A binder for Peptidase M20 from Flavobacteriales faces a mixed chemical problem: the site is a largely helical surface on which nonpolar side chains lie among acidic and basic ones. Burying the former is generally favorable, whereas taking water from a charge is costly unless a partner replaces it. The binder here is a nanobody, and every structure and binding effect described is computed rather than measured.

The target sequence, possibly one domain of the protein, is: MEIPDKLKFEYLLSLDNHIETKGIDNRKETMKKIFEITKKIADLGFGEKDIHGITTDEEVYIKYEKWRKANNV

The starting nanobody is: QVQLQESGGGLVQAGGSLRLSCKASGIPNVGMMMTWYRQAPGKERELVALILTRILSSTVDSVKGRFTISRDNVQNTVYLEMNNLKPEDTAVYYCNAFDKEDDEFYWGQGTQVTVSS

Numbering is sequential along each chain and follows no antibody scheme. Each mutant is built on the current lead, initially the starting nanobody, and compared with it; only improvements are carried forward.

The mutant p.Leu56Phe/p.Asp103Thr is predicted to impair binding. In CDR2, Leu56 lies against target Glu48, Ile51 and His52, whereas the larger phenylalanine meets target Leu15, Ile19 and Thr55. In CDR3, threonine gives up the aspartate's salt bridge to target Lys32 and backbone hydrogen bond to target Lys28. Either change could be responsible.

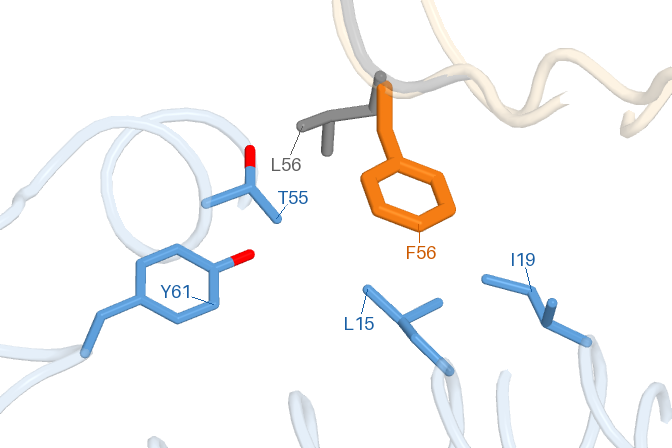
Binder p.Leu56Phe is overlaid on the new pose near target Leu15, Ile19, Thr55 and Tyr61, with the old side chain gray, the new orange and the target blue. Dashes in these pictures mark polar contacts in a single prediction; the text goes by what most predictions agree on, which may be fewer bonds.

For p.Leu52Ala/p.Phe98Leu, predicted affinity is far lower. In the current lead, Leu52 of CDR2 covers target Ile34 and Phe35, and Phe98 of CDR3 rests on target Lys28, Met31 and Lys32. The mutant cannot be placed reliably, perhaps because both mutations remove nonpolar surface facing the same helix.

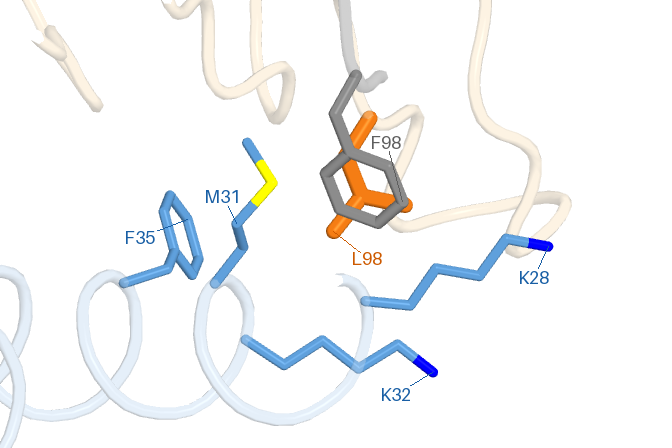
Binder p.Phe98Leu beside target Lys28, Met31, Lys32 and Phe35.

The pair p.Asn29Thr/p.Phe105Glu gives a predicted gain and becomes the current lead. At CDR3 position 105, aromatic packing against target Ile24, Lys28 and Met31 gives way to a salt bridge with target Arg27. CDR1 position 29 makes no lasting contact in either form, so an acid facing this basic patch is the likelier cause, though it is not tested alone.

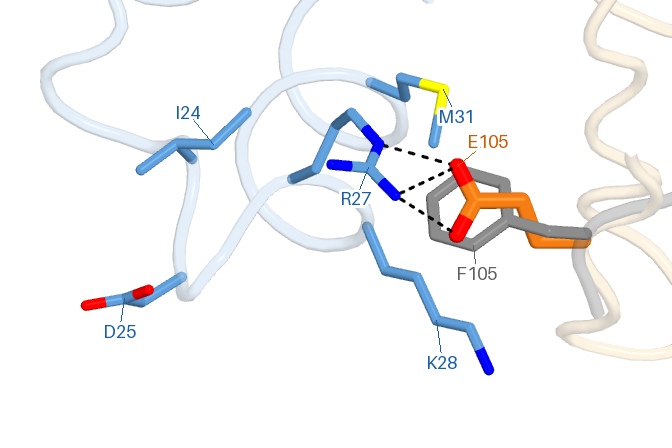
Binder p.Phe105Glu with target Ile24, Arg27, Lys28 and Met31.

Introducing p.Phe98Val/p.Lys100Met is predicted to destabilize the complex greatly. Phe98 now spans target Lys28, Met31, Lys32 and Phe35, of which valine reaches only Met31. Methionine at CDR3 position 100 keeps the lysine's contact with target Phe35 and adds target Met31, but apparently cannot make up for the missing ring.

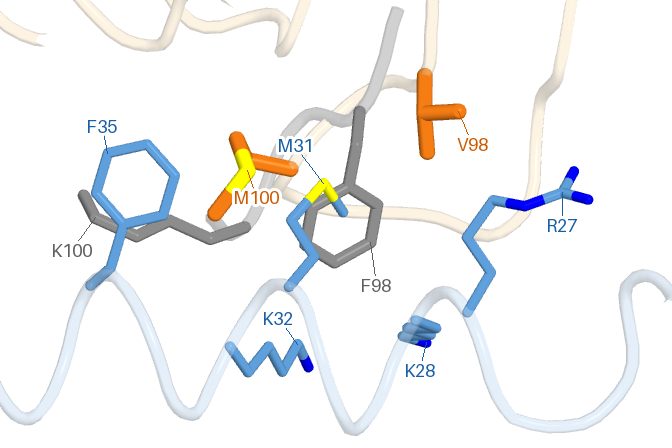
Binder p.Phe98Val/p.Lys100Met near target Lys28, Met31, Lys32 and Phe35.

With p.Thr53Arg/p.Phe98Asp, the predicted loss is large, and no dependable binding geometry emerges. Thr53 of CDR2 hydrogen-bonds to target Glu48 in the current lead. Both new charges look complementary to their surroundings, yet arginine may be too long, and aspartate is probably a poor cover for target Met31 and Phe35.

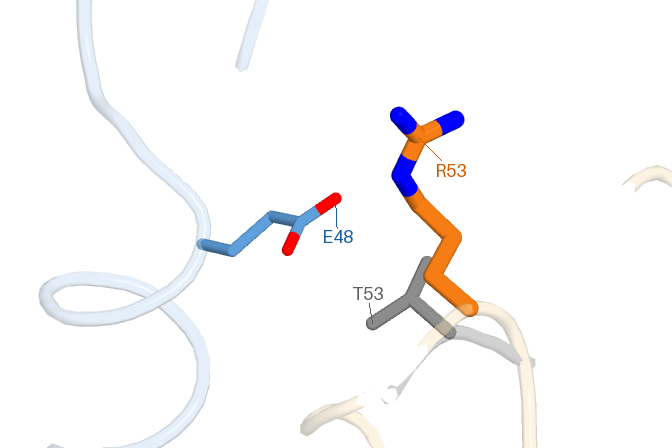
Binder p.Thr53Arg, overlaid on the earlier pose, beside target Glu48.

The mutant p.Arg54Ala/p.Ser58Arg is predicted to improve binding greatly and becomes the current lead. Ser58 of CDR2 only grazes target Leu15 and Ile19; arginine lies against both and forms a salt bridge with target Asp16. Its hydrocarbon stem and charged tip seem well matched to this mixed patch. Binder position 54 has no persistent contact before or after, although an indirect contribution remains possible.

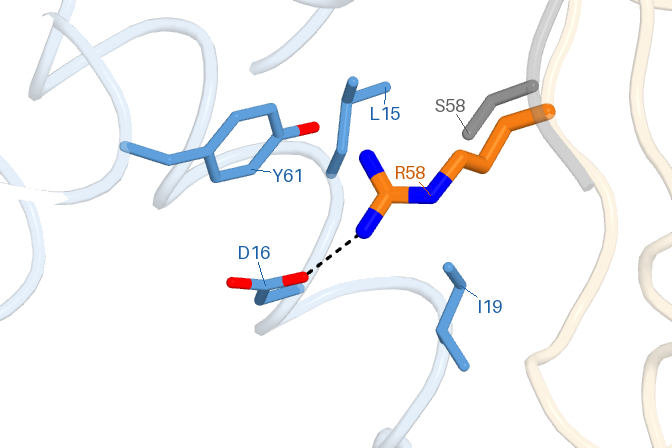
Binder p.Ser58Arg with target Leu15, Asp16, Ile19 and Tyr61.

In CDR1, p.Met32Val/p.Met33Trp brings a large predicted loss. Valine drops a marginal contact with target Phe35. Tryptophan retains the methionine's partners, target Met31, Ile34 and Phe35, and adds target His18. However, binder Tyr37, Leu47 and Leu52 lose target Arg27, His18 and Ile34, respectively, which suggests that the bulky ring displaces its neighbors.

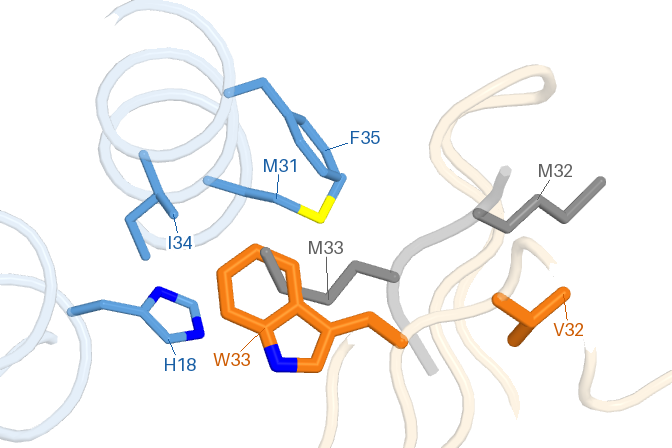
Binder p.Met32Val/p.Met33Trp near target His18, Met31, Ile34 and Phe35.

For p.Ile55Gly/p.Leu56Ser, predicted affinity is much lower. Glycine forfeits the isoleucine's packing on target Glu48 and Lys49, while serine exchanges the leucine's packing for hydrogen bonds to target Tyr11 and, through the backbone, His52. Binder Thr53 also loses its hydrogen bond to target Glu48. The new polar contacts seem a poor substitute for nonpolar bulk in CDR2.

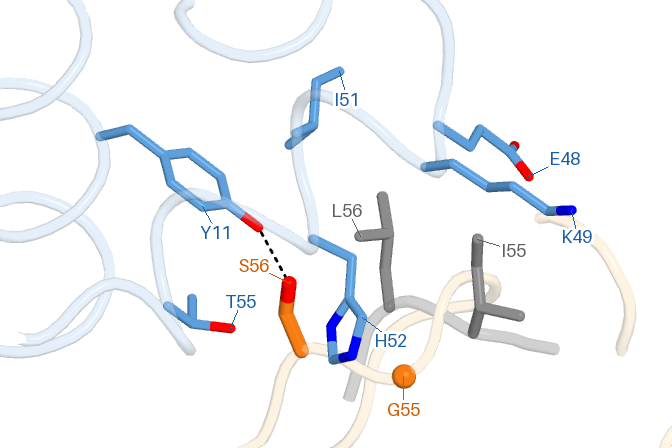
Binder p.Ile55Gly/p.Leu56Ser with target Tyr11, Glu48, Lys49, Ile51 and His52.

Combining p.Phe98Tyr/p.Glu105Lys is predicted to impair binding severely. The mutant has no trustworthy pose from which to read contacts. Lysine would replace the salt bridge to target Arg27 with like-charge repulsion, a plausible cause, but the hydroxyl added at binder position 98 cannot be judged separately.

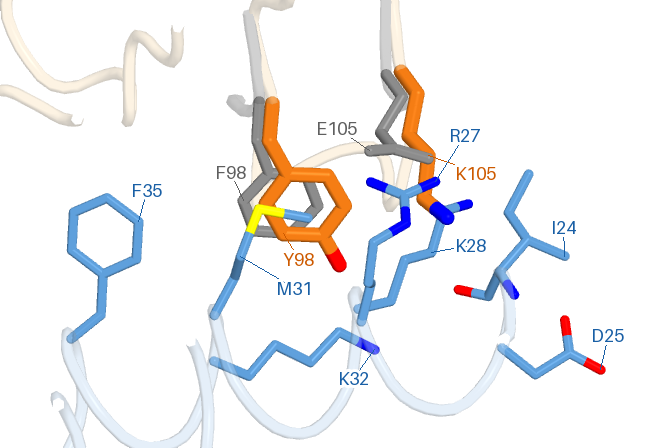
Binder p.Phe98Tyr/p.Glu105Lys, overlaid on the earlier pose, near target Arg27, Lys28, Met31 and Phe35.

The CDR2 mutant p.Leu50Met/p.Leu52Glu is predicted to destabilize the complex. Leu50 merely brushes target His18, whereas methionine engages both it and target Ile34. Glutamate keeps target Phe35 and hydrogen-bonds to target Thr38, but leaves Ile34. The cost of desolvating a carboxylate beside nonpolar residues may outweigh the added contacts.

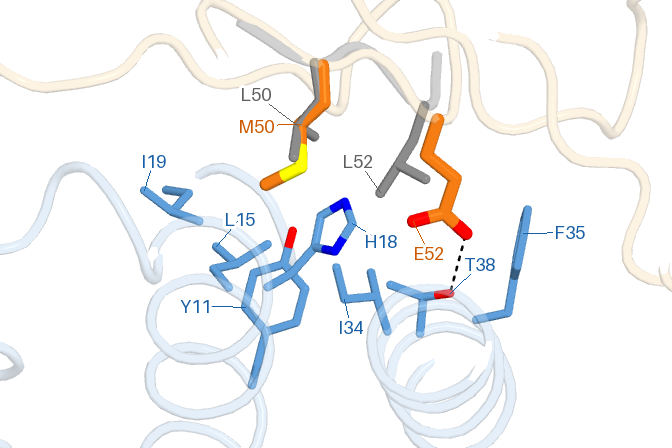
Binder p.Leu50Met/p.Leu52Glu beside target His18, Ile34, Phe35 and Thr38.

With p.Leu56Ser/p.Phe98Tyr comes a large predicted loss. Serine scarcely reaches target Glu48, Ile51 and His52, which the leucine covers, and binder Thr53 again loses its hydrogen bond. Tyrosine holds target Met31 and Phe35 but not Lys28 or Lys32. Both Ser56 mutants fare badly, which implicates the missing leucine without isolating it.

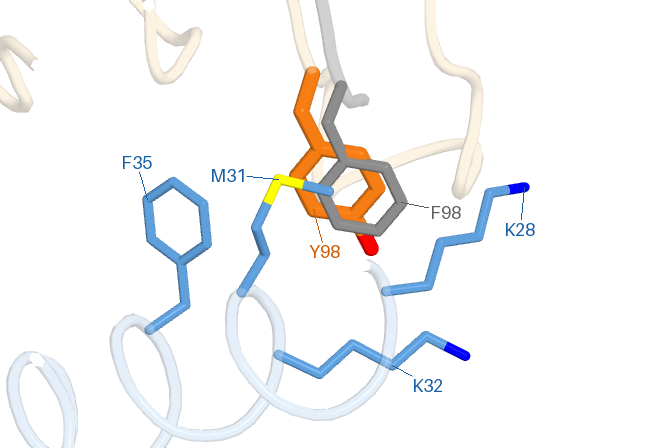
Binder p.Phe98Tyr with target Lys28, Met31, Lys32 and Phe35.

The pair p.Phe98Tyr/p.Lys100Glu leaves predicted affinity about unchanged and is not retained. Tyrosine keeps the ring's contacts except target Lys32, while glutamate stays on target Phe35 and gains a salt bridge to target Lys39. Tyrosine may thus be tolerable, pointing to its companion mutations in the earlier losses, or the new bridge may offset its cost.

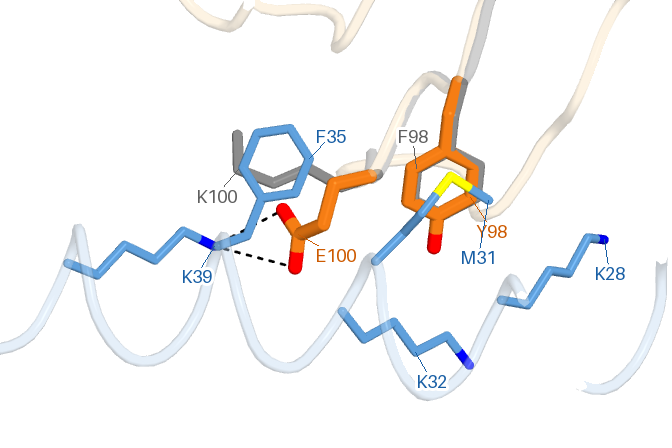
Binder p.Phe98Tyr/p.Lys100Glu near target Lys28, Met31, Lys32, Phe35 and Lys39.

For p.Val30Ser/p.Arg58Leu, predicted affinity is lower. Leucine preserves the arginine's packing on target Leu15 and Ile19 but cannot pair with target Asp16, and binder Ile55 loses its backbone hydrogen bond to target His52. Since neither residue at CDR1 position 30 engages the target steadily, the result suggests that the charge of Arg58 matters.

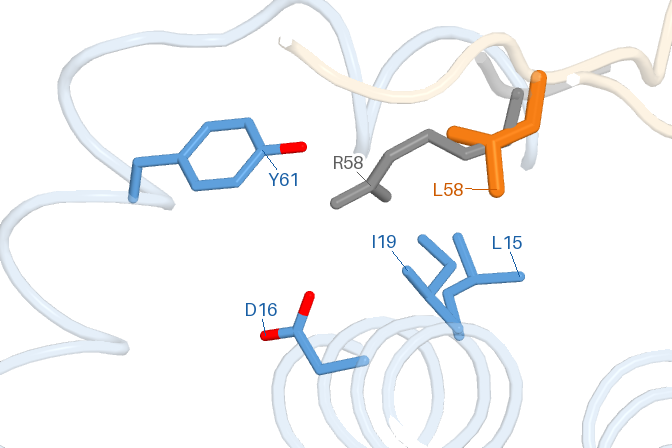
Binder p.Arg58Leu beside target Leu15, Asp16, Ile19 and Tyr61.

The mutant p.Met33Asn/p.Ile55Arg is predicted to destabilize the complex strongly, and its placement is uncertain. Asparagine would set a short polar group where methionine covers target Met31, Ile34 and Phe35. Arginine would approach target Lys49 as well as Glu48, so any attraction might come with repulsion.

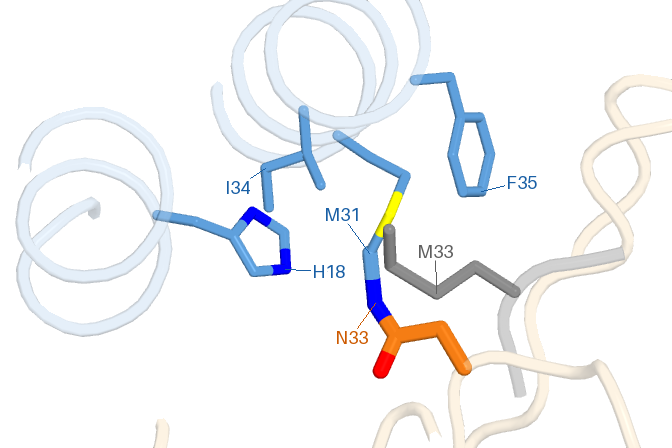
Binder p.Met33Asn with target His18, Met31, Ile34 and Phe35.

Introducing p.Leu52Pro/p.Leu56Met lowers predicted affinity sharply and yields no credible arrangement of the complex. Proline removes the leucine that covers target Ile34 and Phe35, and its constrained backbone may distort CDR2. Methionine is chemically the milder mutation, although it could fit less well against target Ile51 and His52.

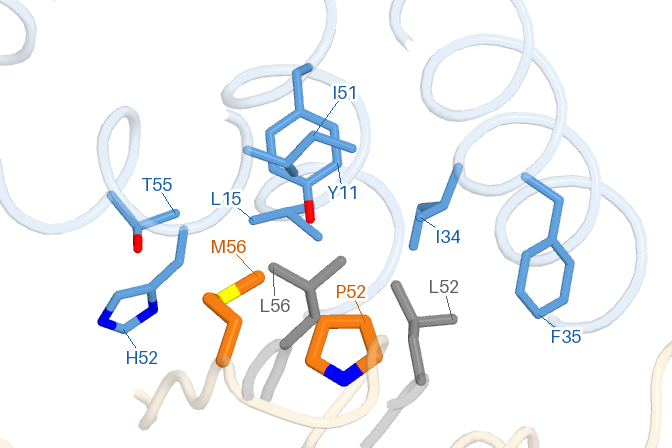
Binder p.Leu52Pro/p.Leu56Met near target Ile34, Phe35, Ile51 and His52.

For p.Leu52Pro/p.Thr53Tyr, the predicted loss is likewise large, again without a reliable pose. The shared proline is the natural suspect, but tyrosine also replaces the small side chain that hydrogen-bonds to target Glu48, and its hydroxyl may project too far to do the same.

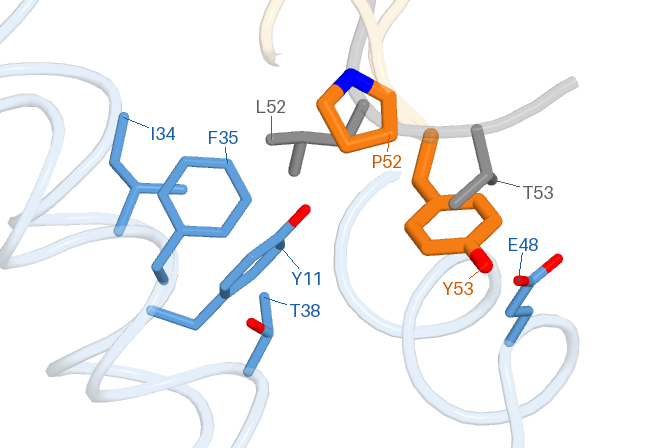
Binder p.Leu52Pro/p.Thr53Tyr, overlaid on the earlier pose, beside target Ile34, Phe35 and Glu48.

The combination p.Gly31Ser/p.Leu50Lys is predicted to impair binding greatly, leaving the binding mode unresolved. In the current lead, Gly31 of CDR1 only skims target Phe35, as Leu50 does target His18, so lost contacts explain little. Lysine might bury an unpaired charge, or the loop might need glycine's flexibility.

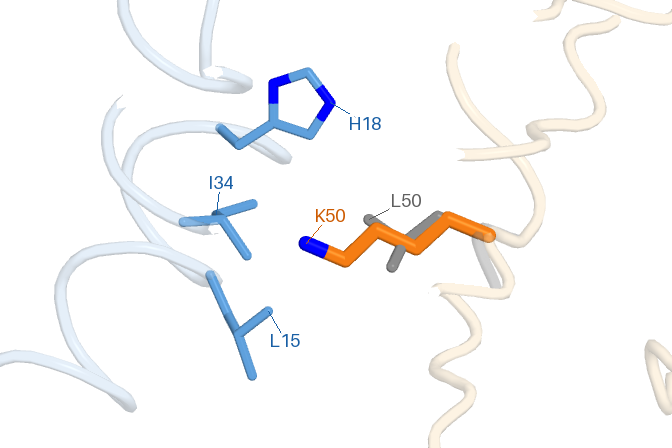
Binder p.Leu50Lys, overlaid on the earlier pose, with target Leu15, His18 and Ile34.

With p.Gly31Trp/p.Leu52Val, predicted affinity is far lower. Tryptophan finds no steady partner, and the shorter valine retains target Phe35 but loses target Ile34. This modest change in contacts hardly accounts for so large an effect; replacing the glycine may also disturb CDR1.

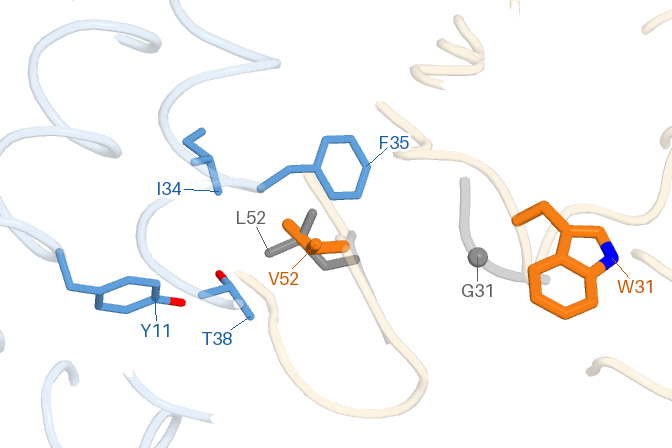
Binder p.Gly31Trp/p.Leu52Val with target Tyr11, Ile34, Phe35 and Thr38.

The mutant p.Ile55Gly/p.Lys100Pro produces a large predicted loss. Glycine keeps the backbone hydrogen bond to target His52 but no longer covers target Glu48 and Lys49, and binder Thr53 loses its hydrogen bond. Proline still meets target Phe35. A loosened CDR2 and a strained CDR3 are both possible explanations.

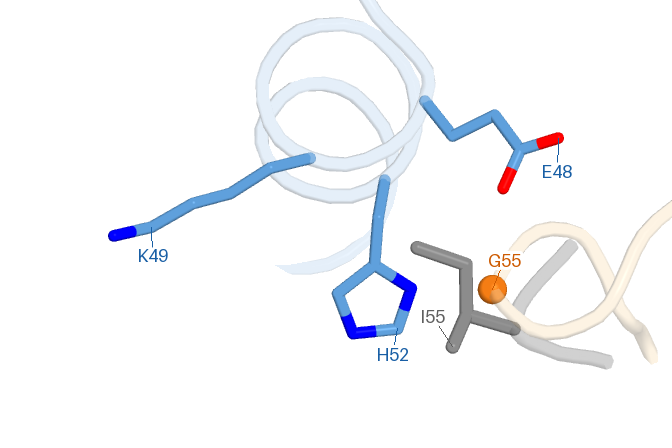
Binder p.Ile55Gly beside target Glu48, Lys49 and His52.

The best design overall carries p.Asn29Thr/p.Arg54Ala/p.Ser58Arg/p.Phe105Glu. Its interface is modelled with confidence, and its predicted affinity is far higher than that of the starting nanobody.

Its sequence is: QVQLQESGGGLVQAGGSLRLSCKASGIPTVGMMMTWYRQAPGKERELVALILTAILSRTVDSVKGRFTISRDNVQNTVYLEMNNLKPEDTAVYYCNAFDKEDDEEYWGQGTQVTVSS

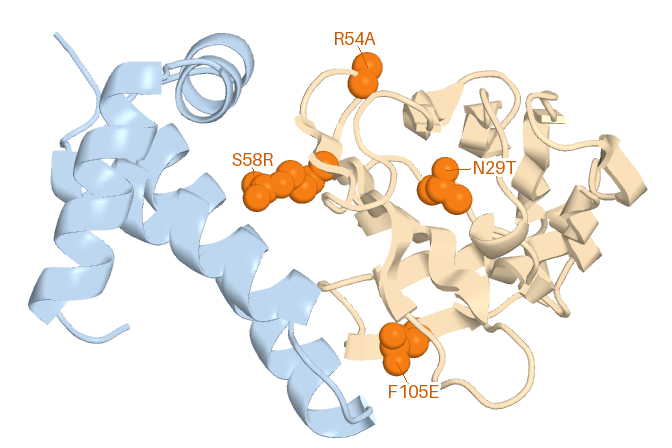
The whole final complex shows the target in pale blue and the binder in pale orange, with side chains that differ from the start as orange spheres.

The predictions favor a nonpolar center flanked by matched charges. Binder Met33, Leu52 and an aromatic ring at position 98 together cover target Met31, Ile34 and Phe35. In CDR2, the aliphatic Ile55 and Leu56 lie along the target helix from Glu48 to His52, beside a small hydrogen-bonding Thr53. Around these, binder Arg58 pairs with target Asp16 while covering target Leu15 and Ile19, and binder Asp103 and Glu105 pair with target Lys32 and Arg27, respectively.

Because the mutations come in pairs, the liabilities of individual residues remain inferences. With that reservation, the predictions disfavor shrinking or charging the binder's nonpolar anchors, crowding position 33, introducing proline at 52, replacing Gly31, and placing lysine at 50 or 105. They favor long or suitably charged side chains that reach a complementary target residue while leaving the central packing intact.